Biochemist: An isoleucine on a helix lies in the middle of the site on our target, an HTH hxlR-type domain-containing protein from Lactobacillaceae.

The target sequence is: MKNIIYNLGIDLTLDIIEGKWKTSLICWIGQKDRRNGELLNLMPGVSQKVLTQQLRELESDGIIQRTSYGTVPPKVVYSLTDDGMELRQMLVDLSIWGEKKASHLNDNGDHIHITHDSSEIIPEENPTLKLLEQ

The starting minibinder is: SKKEERKKGKKFFLKEARLVLYLLEQGNFMLSSIKFIIEKMIKLVKKEYPEIKDFVIKFLEYVLANIDKVDSDHPEELKNIFIEGIKELKSL

Predicted starting complex, target first:
């Protein structure tokens, strides 16, 4: 049981997503269910230890769920919960806002590089989008 | 070849259009996000995808000219416009 007082609801949100990697984890897991090794490859620079800890924190906060299959070696897959999916939808808009901000800053002399376009993090499994691929 | 460059341009357009359609389906999109994506598409098509330029720029400028008329509670007209534009591009 937690007894925590926040000034605004956004402050709780920031505690859930804070850290260098958590928003990226939510976005990539929302694109499709992911194993640990896939996430390491998508986010160069994260250590296995840091990745494991941030995944545990997201699971504890009810944002992702961890499924372990009884194979040898065990297969572990991460997916979003319903809360995680709702949060992720807002994070996609924030990602686009960040790209827009970076574009304006670069027009004014900064050198901001964003490795992955927001179009890369939309869900693979969407019936309307599949019809357009036909 | 011109055929391969057109194929690359179609692939780029479809990738970015998928993001627009995803936002419209979610029902909580910001119109400024959609405007930015469309303006980015126009800029990149002019620079990097000349084989689809004539169609795509006319289409996207039509969308921008009409985007402020879109009711954010009823995004279906804009969604249908994009679907029809994708179908027409694929036929080229």
């Amino acid at each position: 049981m937690k007894n925590i007082i926040y000034n605004l609801g956004i402050d709780l949100t920031l505690d859930i997503i804070e850290g260098k990697w958590k928003t990226s984890l939510i976005c990539w897991i929302g694109q499709k269910d992911r194993r640990n090794g896939e996430l390491l490859n998508l986010m160069p620079g994260v250590s296995q230890k840091v990745l494991t800890q941030q995944l545990r924190e997201l699971e504890s906060d009810g944002i992702i769920q961890r499924t372990s299959y009884g194979t040898v070696p065990p297969k572990v897959v991460y997916s979003l919960t319903d809360d995680g999916m709702e949060l992720r939808q807002m994070l996609v808009d924030l990602s686009i806002w960040g790209e827009k901000k970076a574009s304006h800053l670069n027009d004014n002399g900064d050198h901001i590089h964003i490795t992955h376009d927001s179009s890369e993090i939309i869900p693979e499994e969407n019936p309307t989008l599949k019809l357009l691929e036909q | 070849s011109k055929k391969e460059e057109r194929k690359k341009g179609k692939k780029f357009f479809l990738k970015e259009a998928r993001l627009v359609l995803y936002l419209l389906e979610q029902g909580n999109f910001m119109l400024s996000s959609i405007k930015f994506i469309i303006e980015k598409m126009i800029k990149l098509v002019k620079k990097e995808y000349p084989e689809i330029k004539d169609f795509v720029i006319k289409f996207l400028e039509y969308v921008l000219a009409n985007i402020d008329k879109v009711d954010s509670d009823h995004p279906e007209e804009l969604k249908n416009i994009f679907i029809e534009g994708i179908k027409e591009l694929k036929s080229l």

Structural biologist: That is target I96, which binder helices 1 and 2 meet, while helix 4 reaches target L132. Every structure here is predicted, and every outcome comes from comparing computed interfaces, with nothing measured.

Biochemist: The first trial changes binder R to M at position 18, in helix 1. What happens?

Structural biologist: R18 lies against target I122 and L129 and forms a salt bridge with E133. The variant ranks about the same, so arginine stays. Methionine meets target T128, L129 and L132, perhaps making up for the lost charge pair with nonpolar contact.

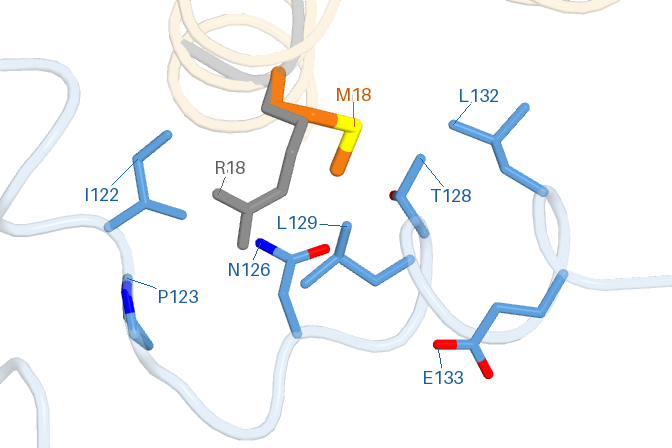
R to M at position 18, with the old side chain gray, the new one orange and target residues, including I122, L129 and E133, blue. The close-ups each come from a single predicted structure, whose polar contacts are dashed; the discussion ignores those that don't recur across predictions.

Biochemist: What about E to Q at position 16, V to A at 20 and D to N at 71?

Structural biologist: In helix 1, E16 sits near the like charge of target D117. Neither V20 nor loop residue D71 keeps contact with the target. Predicted binding is essentially unchanged, and none is kept. Q16 only grazes target D117 and S119, and binder I37 loses target I96, possibly offsetting any relief of repulsion.

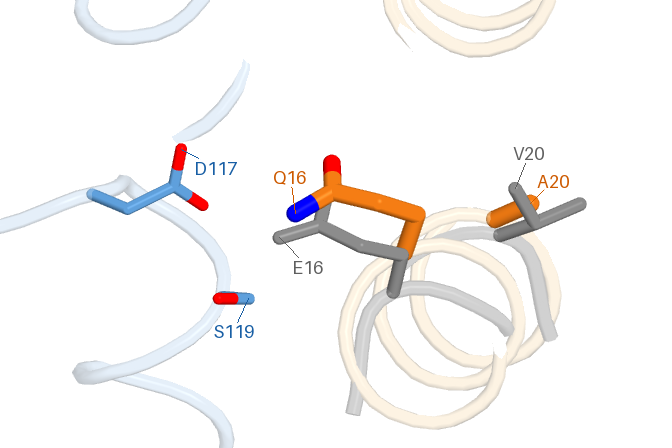
E to Q at position 16 and V to A at 20, with target D117 and S119.

Biochemist: And S to R at position 33, F to D at 36 and K to R at 90?

Structural biologist: In helix 2, S33 hydrogen-bonds to target D93 and touches I96, while F36 rests on target E99 and K100. K90, in helix 4, bonds to the backbone of target L132. This is a poorer predicted binder and is dropped. Its placement is too uncertain to read contacts or blame one substitution.

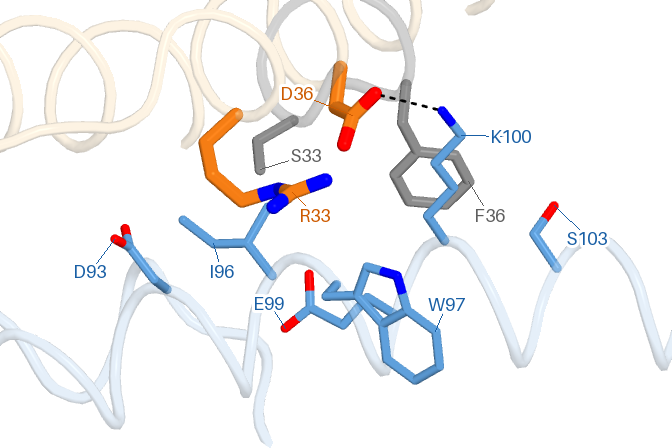
S to R at position 33 and F to D at 36, with target D93, I96, E99 and K100.

Biochemist: How does L to R at position 19 fare?

Structural biologist: L19, in helix 1, contacts target I96, S118 and S119. The ranking hardly moves, so leucine remains. Arginine hydrogen-bonds to target S118 and pairs with E99, but binder K40 loses its own bridge to E99, suggesting an even trade.

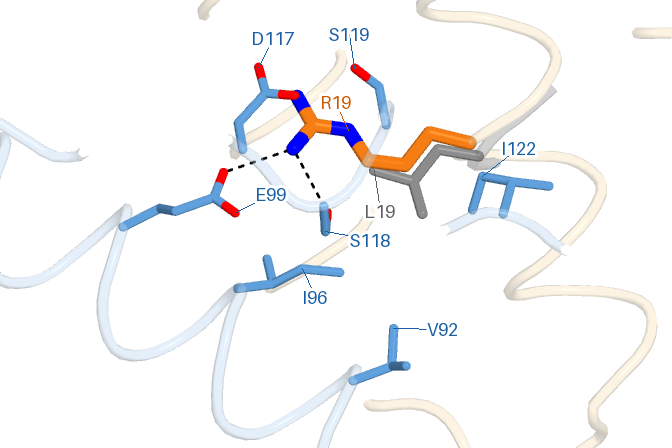
L to R at position 19, with target I96, E99, S118 and S119.

Biochemist: What does L to A at position 21 do?

Structural biologist: This helix 1 leucine leans on target L129 and L132. The variant is predicted to bind about as well and is not adopted. Alanine just brushes target N126, but binder F59 now meets target L132, so neighbors may compensate.

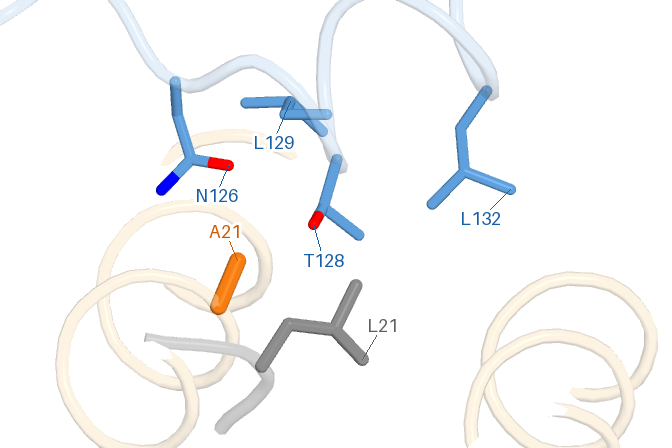
L to A at position 21, with target N126, L129 and L132.

Biochemist: And next door, Y to W at position 22?

Structural biologist: Y22 hydrogen-bonds to target R88 and sits against V92, I122 and P123. Tryptophan ranks better, giving a new best design so far. It gives up the hydrogen bond but keeps those nonpolar partners and spreads over target R88 and Q89. The larger ring probably covers this patch more fully.

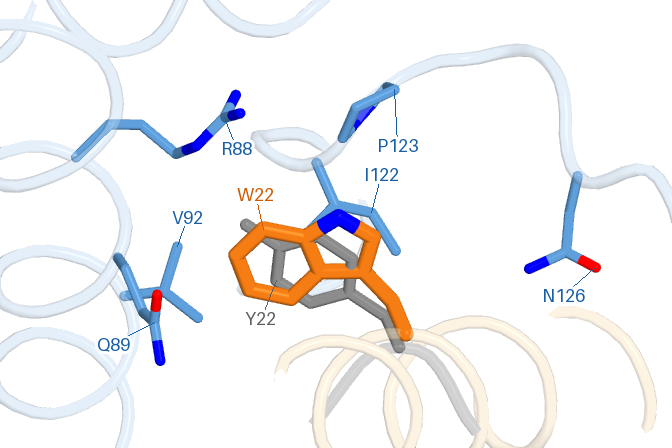
Y to W at position 22, with target R88, Q89, V92, I122 and P123.

Biochemist: What follows from L to K at position 19, Q to E at 26 and I to V at 83?

Structural biologist: L19 now touches target S118, S119 and I122, loop residue Q26 touches target Q89, and I83 in helix 4 touches target T128. The combination ranks far worse and is discarded. No reliable arrangement emerges, so contacts cannot explain the drop.

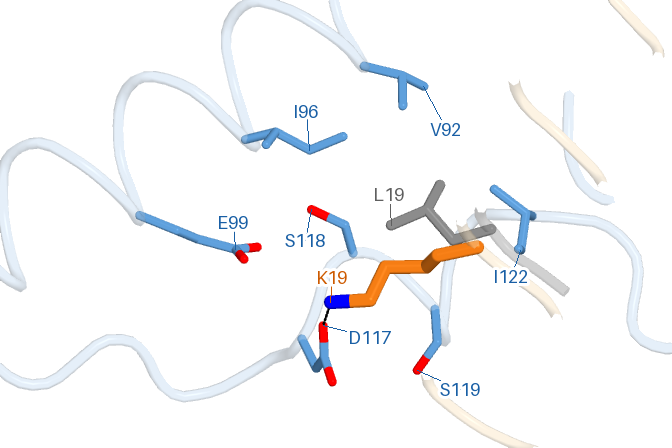
L to K at position 19, with target S118, S119 and I122.

Biochemist: How about E to D at position 25?

Structural biologist: E25, in helix 1, hydrogen-bonds to target T128. The two designs rank about level, and glutamate stays. The shorter aspartate makes no lasting contact, which suggests that bond contributes little.

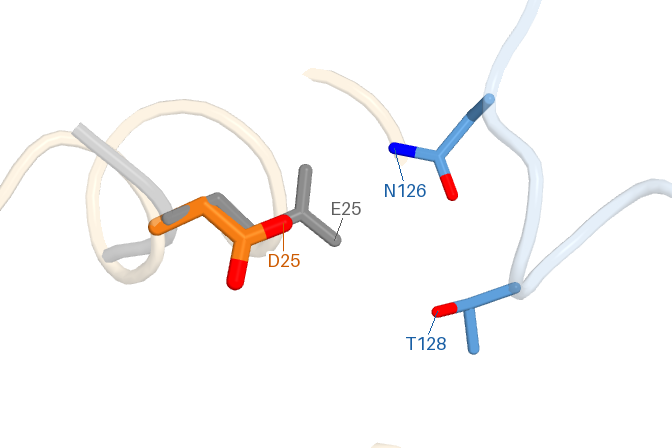
E to D at position 25, with target N126 and T128.

Biochemist: And K to L at position 87?

Structural biologist: K87 lies against target L132 from helix 4. Predicted binding is much the same, so lysine remains. Leucine touches the same residue, and lysine's carbon chain may already supply the nonpolar surface needed.

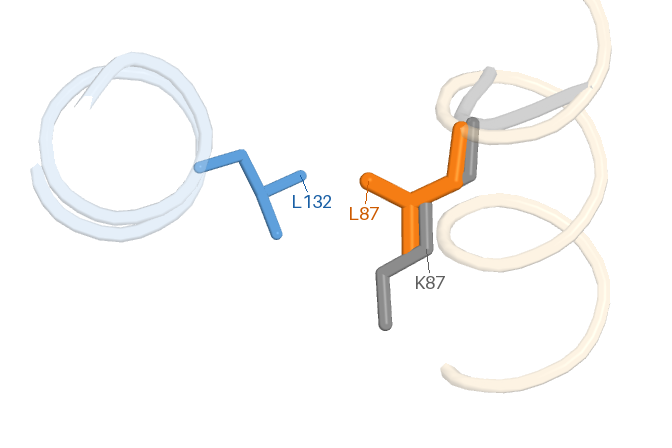
K to L at position 87, with target L132.

Biochemist: What about M to N at position 30?

Structural biologist: M30, in a loop, rests against target D93. The variant is a better predicted binder and becomes the best design so far. Asparagine scarcely reaches D93, so contacts do not explain the gain. A small polar group may simply be more comfortable beside a carboxylate.

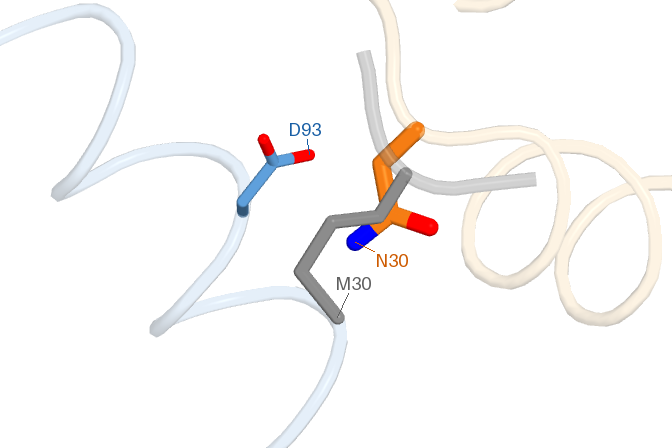
M to N at position 30, with target D93.

Biochemist: Then Q to E at position 26, F to P at 36 and K to L at 40?

Structural biologist: Q26 meets target Q89, and F36 covers target I96, E99 and K100. K40, in helix 2, forms salt bridges with target E99 and D117. This design is predicted to bind worse and is set aside. E26 loses steady contact, P36 keeps only K100, and L40 touches E99 with both bridges gone. Proline may also strain the helix, but the causes cannot be separated.

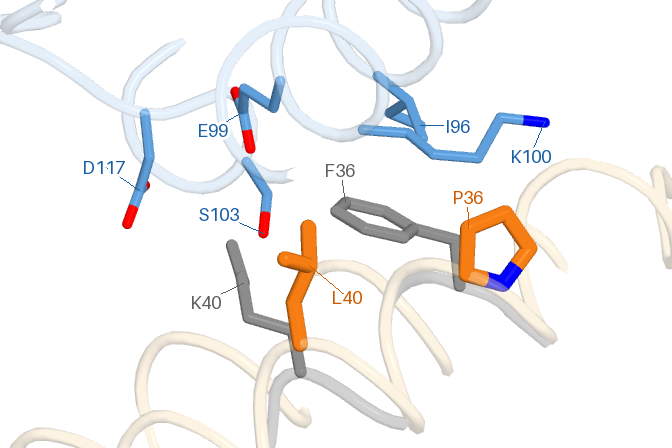
F to P at position 36 and K to L at 40, with target I96, E99, K100 and D117.

Biochemist: What of E to Q at position 16, F to Y at 36 and K to R at 43?

Structural biologist: E16 still faces target D117, F36 covers the same patch, and K43 in helix 2 pairs with target D107. The combination ranks better, and all three carry forward. Q16 hydrogen-bonds to D117, Y36 retains phenylalanine's partners, and R43 skims target S103. Replacing repulsion with a hydrogen bond could help, but Q16 also appears in an earlier combination that brings no gain, so the credit belongs to the set.

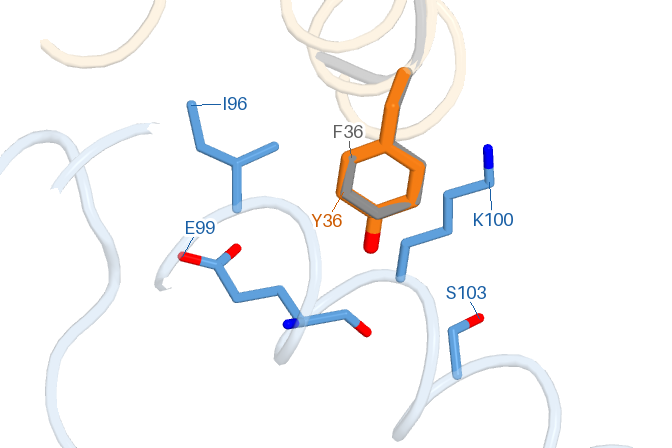
F to Y at position 36, with target I96, E99 and K100.

Biochemist: How does L to M at position 23 turn out?

Structural biologist: L23 reaches target I96 from helix 1. The variant is neither a better nor a poorer predicted binder, so leucine stays. Methionine also meets I96, and either nonpolar chain seems adequate.

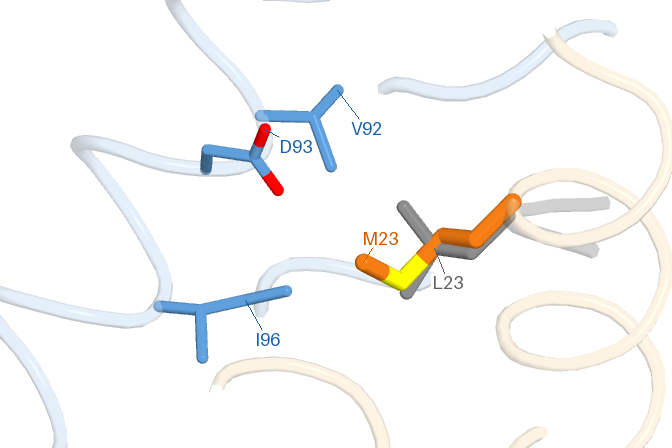
L to M at position 23, with target V92, D93 and I96.

Biochemist: And L to M at position 21?

Structural biologist: In the best design so far, L21 contacts target L129. Methionine ranks worse and is not kept. It still touches L129, but binder E25 and the G27 backbone lose hydrogen bonds to target T128 and Q89 respectively, and binder I86 leaves target L132. Since alanine is tolerated in an earlier design, the longer chain may be nudging the interface out of place.

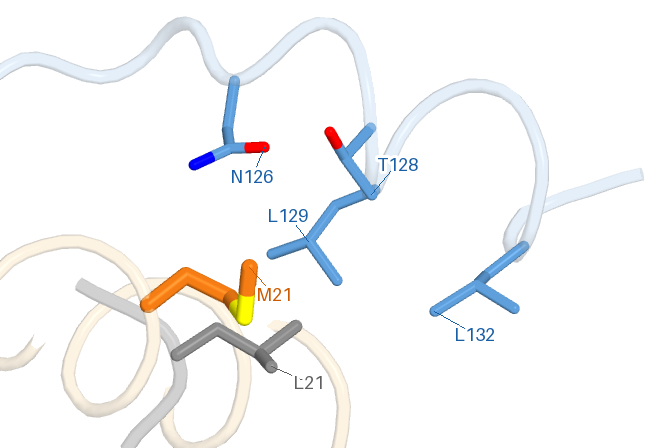
L to M at position 21, with target T128, L129 and L132.

Biochemist: What happens with I to F at position 37?

Structural biologist: I37, in helix 2, sits against target I96. The result is a poorer predicted binder, so isoleucine remains. Phenylalanine loses I96 and only grazes target E99 and S119, and the same E25 and G27 bonds disappear. The ring probably fits this space badly.

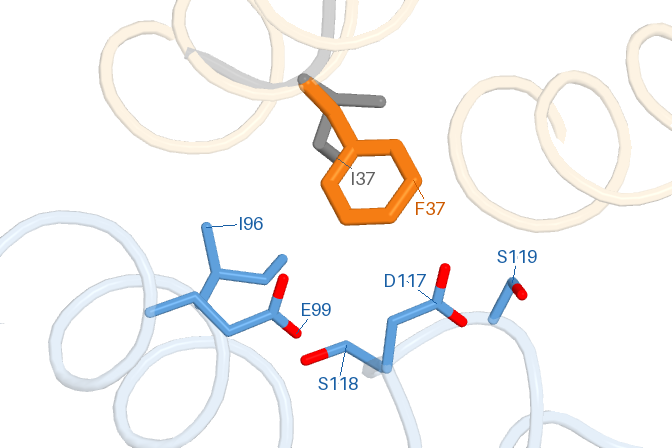
I to F at position 37, with target I96, E99 and S119.

Biochemist: And Y to K at position 36?

Structural biologist: Y36 lies across target I96, E99 and K100. With lysine the design is predicted to bind better, and the substitution is kept. K36 contacts target I96, W97 and K100, binder L19 regains I96, and binder E39 forms a salt bridge with K100. A slender, flexible chain may let its neighbors settle. The E25 and G27 bonds vanish here too, so their loss alone is unlikely to explain the previous two trials.

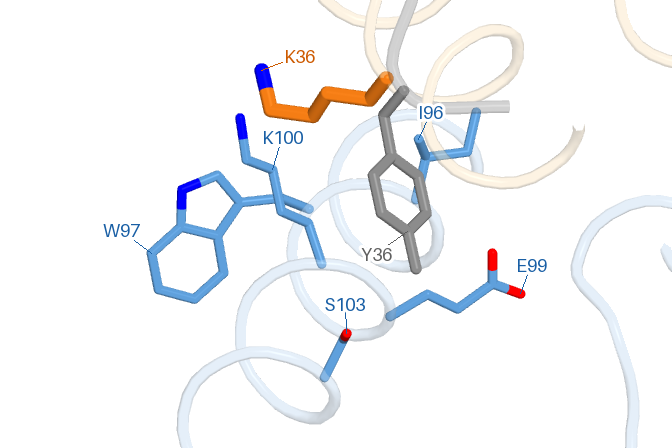
Y to K at position 36, with target I96, W97, E99 and K100.

Biochemist: Which design is best overall?

Structural biologist: That one, which ranks far better than the start and has a confidently predicted interface. It carries Q16, W22, N30, K36 and R43.

Its sequence is: SKKEERKKGKKFFLKQARLVLWLLEQGNFNLSSIKKIIEKMIRLVKKEYPEIKDFVIKFLEYVLANIDKVDSDHPEELKNIFIEGIKELKSL

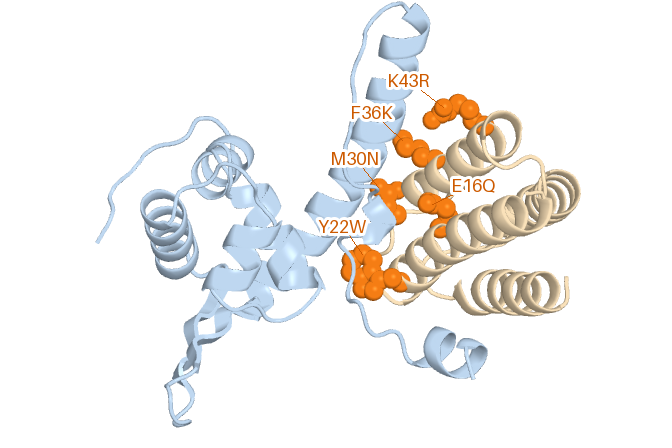
The final complex, with the target pale blue, the binder pale orange and side chains that differ from the start as orange spheres.

Biochemist: So what does this target want from a binder?

Structural biologist: The predictions favor a broad aromatic ring at binder position 22, over target V92, I122 and P123, a small polar residue at 30 beside target D93, and lysine at 36 along target I96, W97 and K100. Each has support from a single substitution. Aliphatic side chains at 19 and 37 flank target I96, while binder I83, I86 and K87 gather around target L132.

Around that nonpolar center, the favored design offers polar partners to the target's charges: binder Q16 for D117, S33 for D93, E39 for K100, and K40 for E99 and D117, though their separate contributions are unresolved. The predictions argue against phenylalanine at 37 and methionine at 21. They also disfavor the combinations containing aspartate or proline at 36, or glutamate at 26, without showing which substitution is responsible.